# Antibody mutations against a *Ferrovibrio* redox disulfide domain protein

The target was the hybrid cluster protein-associated redox disulfide domain protein from *Ferrovibrio* sp.: MTIGLDDIVDDVLRRQPATFRTFLDYKMRCIGCPIARFHTIGEACRAHHVEPTAFLAALRAVEADQASD

The starting antibody Fv, numbered sequentially along each chain: VH: QVQLQQSGAELVKPGASVKLSCKASGYTFTYLVIQWVKQRPGQGLEWIGEIDLDYGKINYNQKFKGKATLTVDTSSSTAYMQLSSLTSEDSAVYYCANQRAKFDYWGQGTTLTVSS VL: DVVMTQTPLSLPVSLGDQASISCRSSQSLLYEDVVTILHWYLQKPGQSPKLLIYKASNRASGVPDRFSGSGSGTDFTLKISRVEAEDLGVYFCSQALQYPLTFGGGTKLEIK

Computed backbone of the complex, before any changes:
């Protein structure tokens, strides 16, 4: 399953908890709020002024690394 | 698709406690936050709180702290709400619900009647 | 707490009329200038509430296009372009931006 811009933030965190660190490293503050169940990766990138291509690559790298475990 | 099945109607005396249940089931593996909502006739909807079936985190509406206690049995995917020190003000229909972006699932509601 | 105020409390209509329901929040529901966390529900008689509109203007699955949501910041409107019998019931707005989650007091759509 490839993480995409239309995925819900909370779903990504639950599917791959290791991505929590990536959200923190990019200063994505939405992860502790009820809004995380309603906005997408793309919306979060816009809200926090994060370049989405780099962020997606970082999330996918974490997910790929955890799959080898 | 997620389905939420609530326990049956309850008739209880003032001062007692009651434990309501909400069993989650679905077509796919799901991550669930179960919200609890109170509806009295003519009073609209009140959010009581929510419990995370996955992480166990609970958020209460301050109004219901001390009245409601949320718990979960993860092995059965069942959320529980215990209501204590019951009064007539607690007579209502209680819903469990899960909402995640465009996805919306509500139980059928449990009617609680507190009668002397 | 974010207070949600709906008007009117009761909205009598004839079938085929346009209906308009207002919801006002005590605080902006716009998250970081990107997304508005305002939802609309319909509760038909004897049923559980059901989502109609999420994030102010997006129709939930299976909701007819005669329903539309609009608004910004603190003022929101739900419109029904041509009321049908199946649309009767109580409409609630809600916010899920912050805890505790809160609902408007409801608007009853009924036949006059």
């Amino acid at each position: 399953m490839t993480i995409g811009l239309d995925d819900i933030v909370d779903d990504v965190l639950r599917r791959q908890p290791a991505t929590f660190r990536t959200f923190l490293d990019y200063k994505m503050r939405c992860i502790g709020c009820p809004i995380a169940r309603f906005h997408t990766i793309g919306e979060a990138c816009r809200a926090h002024h994060v370049e989405p291509t780099a962020f997606l690559a970082a999330l996918r790298a974490v997910e790929a690394d955890q799959a080898s475990d | 698709q997620v389905q939420l099945q609530q326990s049956g109607a309850e008739l209880v005396k003032p001062g007692a406690s009651v434990k309501l249940s909400c069993k989650a089931s679905g077509y796919t593996f799901t991550y669930l936050v179960i919200q609890w909502v109170k509806q009295r006739p003519g009073q609209g909807l009140e959010w009581i709180g929510e419990i995370d079936l996955d992480y166990g985190k609970i958020n209460y509406n301050q109004k219901f702290k001390g009245k409601a206690t949320l718990t979960v049995d993860t092995s059965s995917s069942t959320a529980y709400m215990q209501l204590s020190s019951l009064t007539s003000e607690d007579s209502a229909v209680y819903y469990c619900a899960n909402q995640r972006a465009k996805f919306d699932y509500w139980g059928q509601g449990t009617t609680l009647t507190v009668s002397s | 707490d974010v207070v949600m105020t709906q008007t009117p409390l009761s909205l009598p209509v004839s079938l085929g009329d346009q209906a308009s329901i207002s919801c006002r929040s005590s605080q902006s529901l716009l998250y970081e200038d990107v997304v508005t966390i305002l939802h609309w529900y319909l509760q038909k008689p004897g049923q559980s509430p059901k989502l109609l509109i999420y994030k102010a203007s997006n129709r939930a699955s299976g909701v007819p296009d005669r329903f539309s949501g609009s608004g910004s910041g603190t003022d929101f409107t739900l419109k029904i372009s041509r009321v049908e019998a199946e649309d009767l019931g109580v409409y609630f707005c809600s916010q899920a931006l912050q805890y505790p989650l809160t609902f408007g007091g409801g608007t009853k759509l009924e036949i006059k």

All structures and changes in binding described here were computed, and none was checked by experiment.

## Heavy-chain Tyr31→Arg, Leu32→His and Phe103→Glu

The first candidate, with these three mutations, scored above the starting design and became the template. In heavy-chain CDR1, Tyr31 had packed against target Arg14 and Arg15, whereas Arg31 hydrogen-bonded to Arg14 through its backbone. His32 grazed Arg14, and position 103 made no steady contact before or after. We could not credit any one mutation.

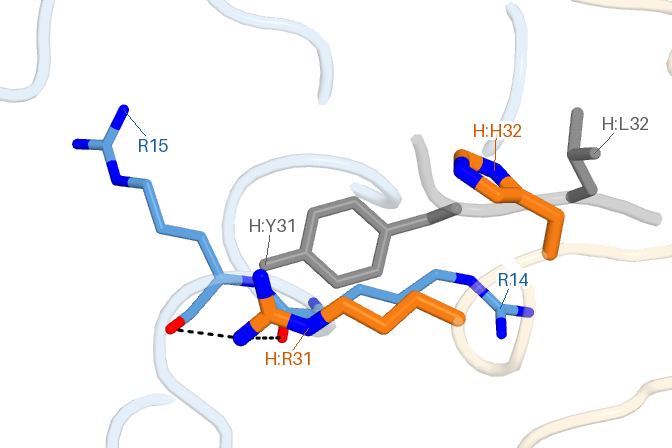
Heavy-chain Tyr31→Arg and Leu32→His near target Arg14 and Arg15, with old side chains gray, new ones orange and target residues blue. These views use one predicted model apiece and draw its polar contacts as dashes; only those that persist from model to model count as bonds in the text.

## Heavy-chain Glu50→Asp, light-chain Tyr31→Lys and Ala96→Val

This trio ranked lower than the template. Heavy-chain Glu50 had formed a salt bridge with target Arg37, while light-chain Tyr31 lay against Cys30, Ile35 and His39, and Ala96 brushed Pro34, Ile35 and Phe38. The candidate could not be placed reliably on the target, so its contacts offered no explanation.

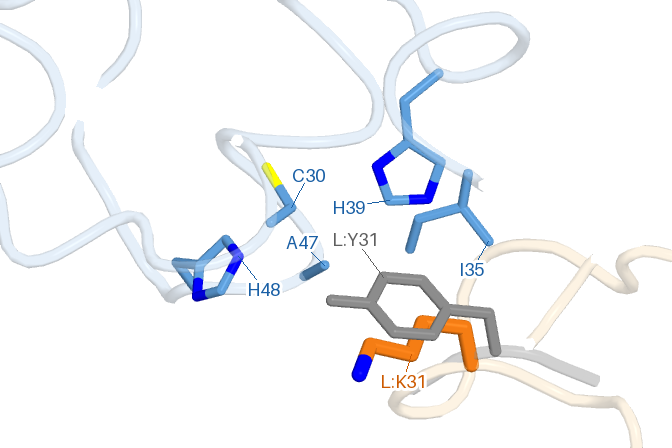
Light-chain Tyr31→Lys with target Cys30, Ile35, His39, Ala47 and His48.

## Light-chain Val34→Leu and Leu101→Pro

Together, these mutations scored below the template. Leu34 covered the same target helix residues as valine: Glu43, Arg46 and Ala47. In light-chain CDR3, however, Pro101 gave up leucine's contact with target Pro34, and that lost nonpolar packing seemed the likelier cost.

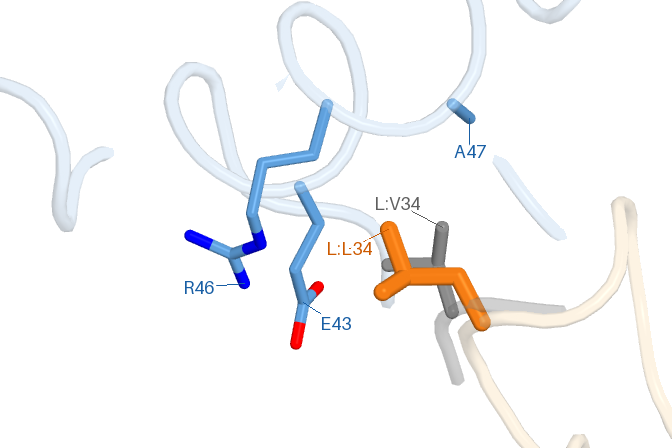
Light-chain Val34→Leu beside target Glu43, Arg46 and Ala47.

## Heavy-chain Asp54→Gln, light-chain Ile37→Val and Tyr99→Asn

This candidate ranked about level, so we kept the template. Heavy-chain Gln54, in CDR2, exchanged aspartate's salt bridge to target Arg14 for hydrogen bonds and packing. On the light chain, Val37 still reached target Ile35, but Asn99 kept little of tyrosine's contact with Pro34. Gains and losses may have cancelled.

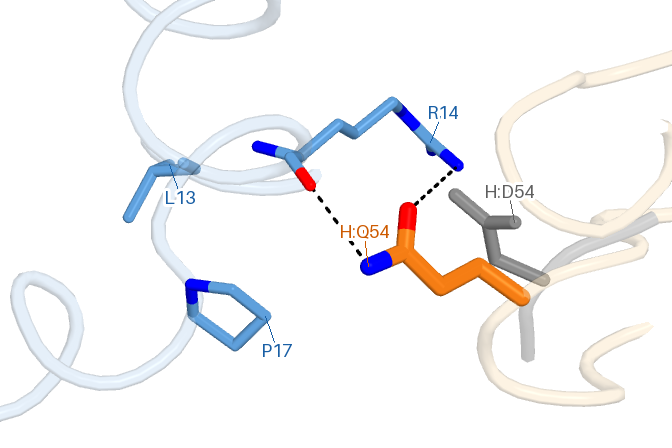
Heavy-chain Asp54→Gln with target Leu13, Arg14 and Pro17.

## Heavy-chain Gln99→Met and Arg100→Lys

This CDR3 pair ranked higher and gave us a new template. Met99, like glutamine, only skimmed target Arg37 and Phe38. Lys100 did likewise, dropping arginine's salt bridge to target Asp11. Light-chain Tyr31 gained a hydrogen bond to target His48, but the contacts did not clearly explain the improvement.

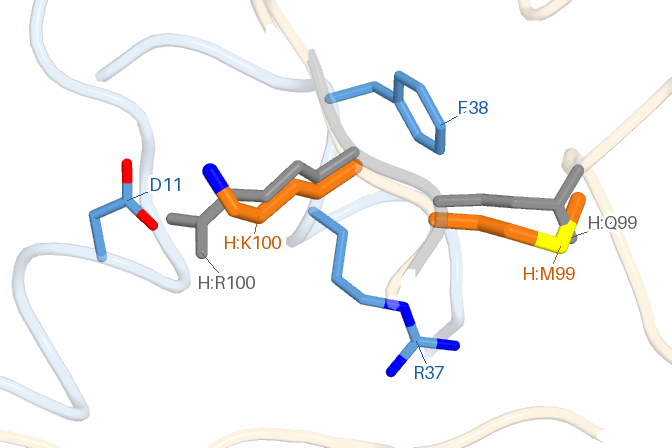
Heavy-chain Gln99→Met and Arg100→Lys near target Asp11, Arg37 and Phe38.

## Heavy-chain Arg31→Asp, Val33→Ile and Glu50→Asp

With these mutations, the candidate scored far below the template. Asp31 lost arginine's light touch on target Arg14, yet Ile33 still packed against target Arg37 and Asp50 kept the salt bridge to it. Elsewhere, heavy-chain Lys102 left target Ile8 and light-chain Tyr54 left Phe38, suggesting that the wider fit had shifted.

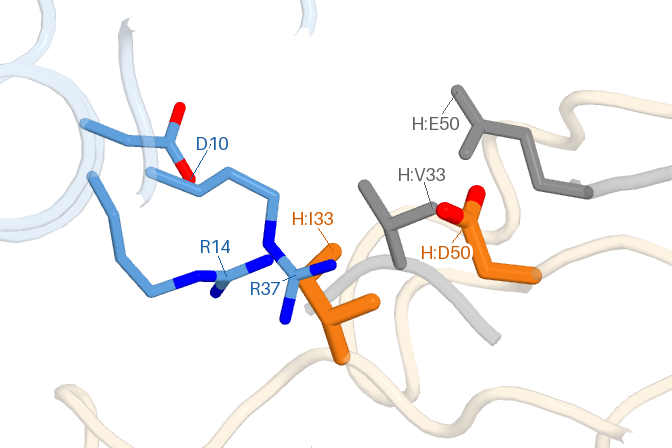
Heavy-chain Val33→Ile and Glu50→Asp with target Asp10, Arg14 and Arg37.

## Light-chain Tyr54→Val, Lys55→Asn and Ala96→Val

The ranking was lower for this combination. At framework position 54, valine barely reached target Phe38, where tyrosine had packed. Asn55 kept the hydrogen bond to Phe38's backbone but lost lysine's packing there, and the salt bridge to target Glu43 became a hydrogen bond. Val96 touched Phe38 as alanine had. Thinner cover over that aromatic ring may have contributed.

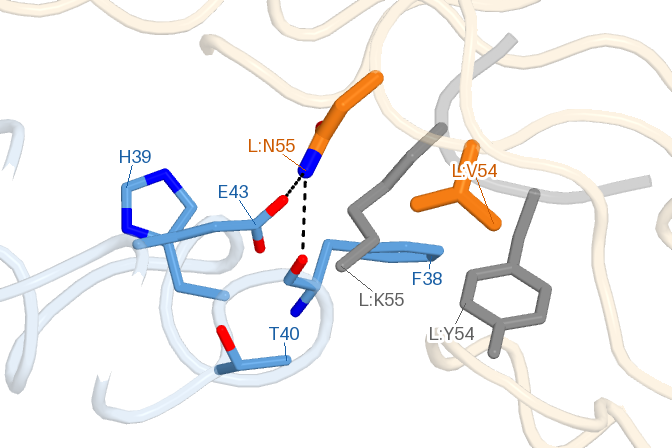
Light-chain Tyr54→Val and Lys55→Asn with target Phe38, His39, Thr40 and Glu43.

## Heavy-chain Asp54→Leu

On its own, Asp54→Leu scored far above the template and replaced it. Leucine surrendered the salt bridge to target Arg14 and packed against both Arg14 and Pro17. Heavy-chain Arg31 also gained contacts with target Pro17 and the Arg15 backbone, while heavy-chain Asp52 added a salt bridge to Arg37.

Arginine has a hydrocarbon stem as well as a charged tip, and beside a proline ring it can offer a nonpolar surface. That may be why leucine helped where the candidate carrying polar glutamine had only drawn level.

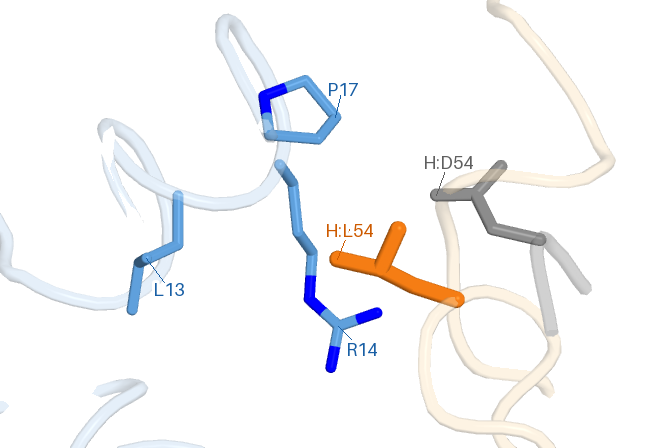
Heavy-chain Asp54→Leu beside target Leu13, Arg14 and Pro17.

## Heavy-chain Lys100→Phe, light-chain Tyr31→His and His39→Arg

This candidate ranked far lower than the template. Locally, little changed: heavy-chain Phe100 grazed target Arg37 and Phe38, light-chain His31 stayed on Ile35, and light-chain Arg39 stayed on Phe38. But heavy-chain Arg31 and Leu54 both left target Pro17, and Asp52 lost Arg37. The larger side chains may have disturbed the contacts gained with Leu54.

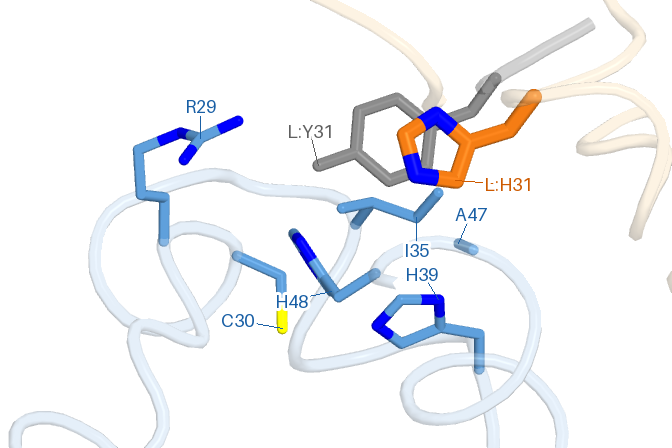
Light-chain Tyr31→His with target Arg29, Cys30, Ile35, His39, Ala47 and His48.

## Light-chain Tyr31→Ser

Tyr31→Ser alone scored below the template. The CDR1 tyrosine had rested on target Ile35, whereas serine scarcely reached Ile35 or His39. Light-chain Ile37 lost its hold on Ile35 too. This hydrophobic spot apparently needed more cover than a small polar side chain could give.

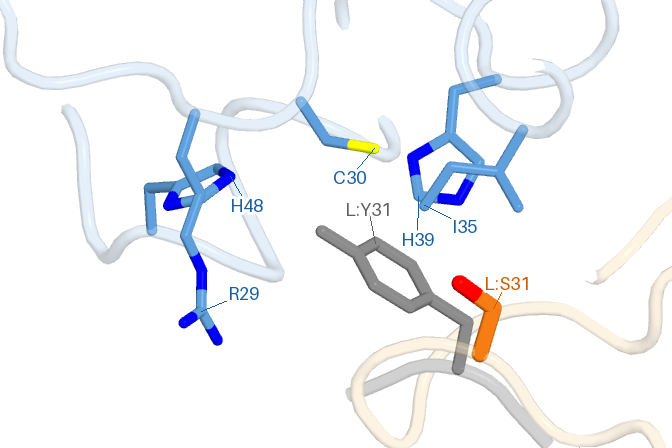
Light-chain Tyr31→Ser with target Arg29, Cys30, Ile35, His39 and His48.

## Light-chain Val35→Ala

With Val35→Ala, the ranking hardly moved, and the template stayed. Valine had packed against target Glu43, while alanine only brushed Glu43 and His39. Nonpolar contact with that charged residue was probably worth little.

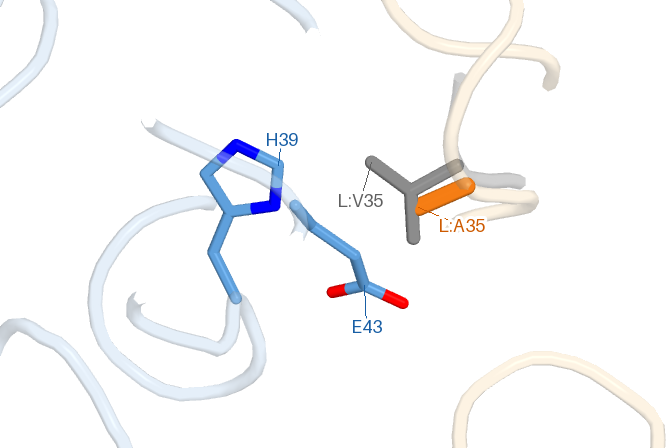
Light-chain Val35→Ala near target His39 and Glu43.

## Heavy-chain Tyr55→His

The Tyr55→His candidate scored about the same and was not carried forward. Histidine preserved the packing against target Phe20 and Gly32 but lost the hydrogen bond to the Ile31 backbone. A ring seemed sufficient here, even without that bond.

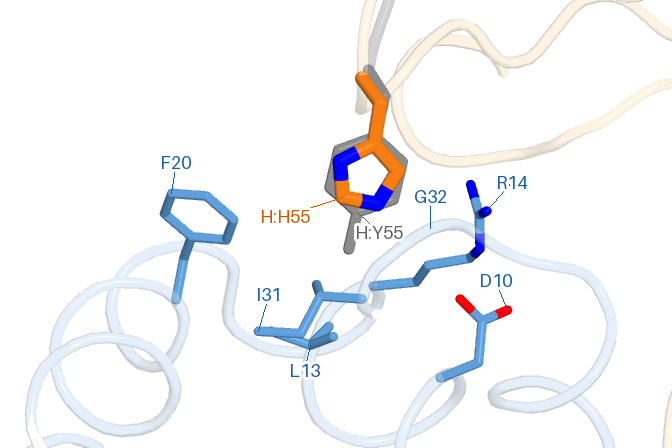
Heavy-chain Tyr55→His with target Asp10, Leu13, Arg14, Phe20, Ile31 and Gly32.

## Heavy-chain Asp52→Glu and light-chain Leu97→Glu

The two glutamates together ranked lower. Heavy-chain Asp52 had bridged target Arg14 and Arg37, but the longer Glu52 paired only with Arg14. Light-chain Glu97 replaced leucine's packing on target Ile35 with a charge at the edge of Pro34 and Ile35. Either mutation could have been responsible.

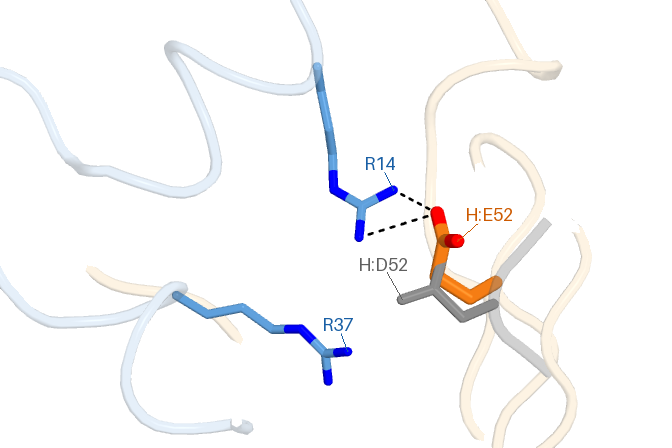
Heavy-chain Asp52→Glu with target Arg14 and Arg37.

## Heavy-chain Arg31→Tyr, Lys100→Arg and Ala101→Val

These mutations, two of them reversions, scored far below the template. Arg100 restored the salt bridge to target Asp11, but Tyr31 lost the contacts with Pro17 and the Arg15 backbone. Val101 still packed on target Ile8 and Phe38 but lacked alanine's backbone-to-backbone hydrogen bond with Arg37. Heavy-chain Asp52 also lost Arg37, so the branched valine may have crowded that site, though it was never tested alone.

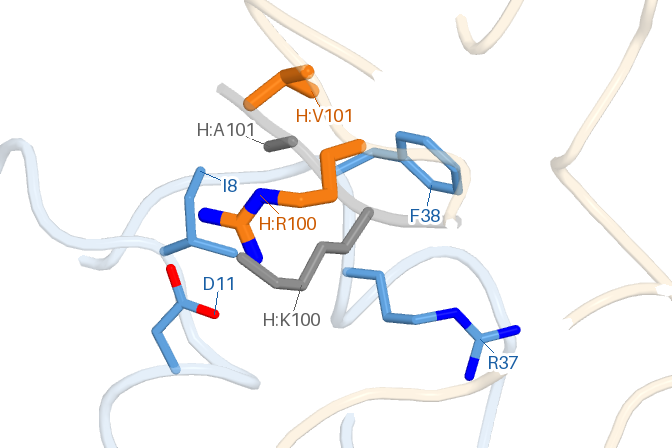
Heavy-chain Lys100→Arg and Ala101→Val with target Ile8, Asp11, Arg37 and Phe38.

## Light-chain Tyr54→Met and Leu97→Gly

This pair ranked roughly even with the template, which we retained. Met54 packed on target Phe38, suggesting that a long nonpolar side chain could stand in for tyrosine. Gly97 lost most of leucine's contact with target Ile35, and heavy-chain Ala101 lost its backbone bond to Arg37. New hydrogen bonds from light-chain Glu32 to target His39 and His48 may have compensated.

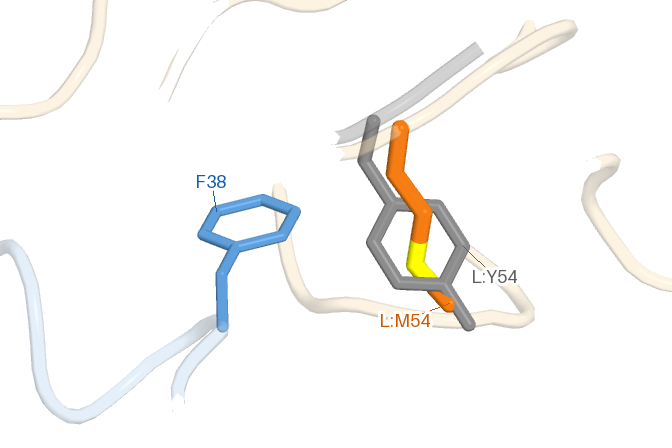
Light-chain Tyr54→Met against target Phe38.

## Light-chain Lys55→Met

Lys55→Met scored about level, leaving the template unchanged. Methionine gave up the salt bridge to target Glu43 and the hydrogen bond to the Phe38 backbone, while packing against Phe38 and His39. A long side chain lying on Phe38 seemed able to serve without the charge.

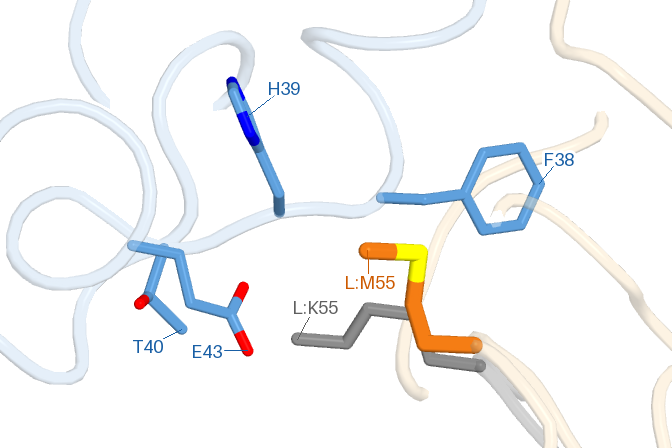
Light-chain Lys55→Met with target Phe38, His39, Thr40 and Glu43.

## What this target wants from a binder

The best design was the heavy-chain Asp54→Leu candidate: VH: QVQLQQSGAELVKPGASVKLSCKASGYTFTRHVIQWVKQRPGQGLEWIGEIDLLYGKINYNQKFKGKATLTVDTSSSTAYMQLSSLTSEDSAVYYCANMKAKEDYWGQGTTLTVSS VL: DVVMTQTPLSLPVSLGDQASISCRSSQSLLYEDVVTILHWYLQKPGQSPKLLIYKASNRASGVPDRFSGSGSGTDFTLKISRVEAEDLGVYFCSQALQYPLTFGGGTKLEIK

It ranked far higher than the starting design and had a confidently predicted interface. It also carried heavy-chain Tyr31→Arg, Leu32→His, Gln99→Met, Arg100→Lys and Phe103→Glu, with the light chain unchanged.

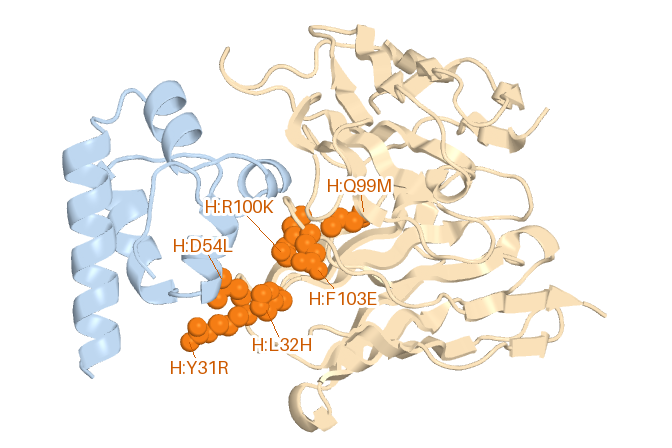
The final complex, with the target pale blue, the antibody pale orange and side chains differing from the start as orange spheres.

On the heavy chain, the predictions most clearly favored nonpolar Leu54 against target Arg14 and Pro17, with Arg31 alongside. They also supported, though only through combined mutations, acidic Glu50 and Asp52 at target Arg37 and a small Ala101 beside it. At heavy-chain 55, either ring tested served against target Phe20.

On the light chain, they favored large side chains over the target's hydrophobic residues: Tyr31 on Ile35 and, less certainly, Leu101 on Pro34 and tyrosine or methionine at 54 on Phe38. Contacts with target Glu43 appeared negotiable.

The predictions argued against shrinking light-chain Tyr31 to serine and, more tentatively, against lengthening heavy-chain Asp52 or adding bulk at heavy-chain 100 and 101. They also cautioned against chasing salt bridges for their own sake, since those from heavy-chain Asp54 and Arg100 both disappeared in candidates that ranked higher.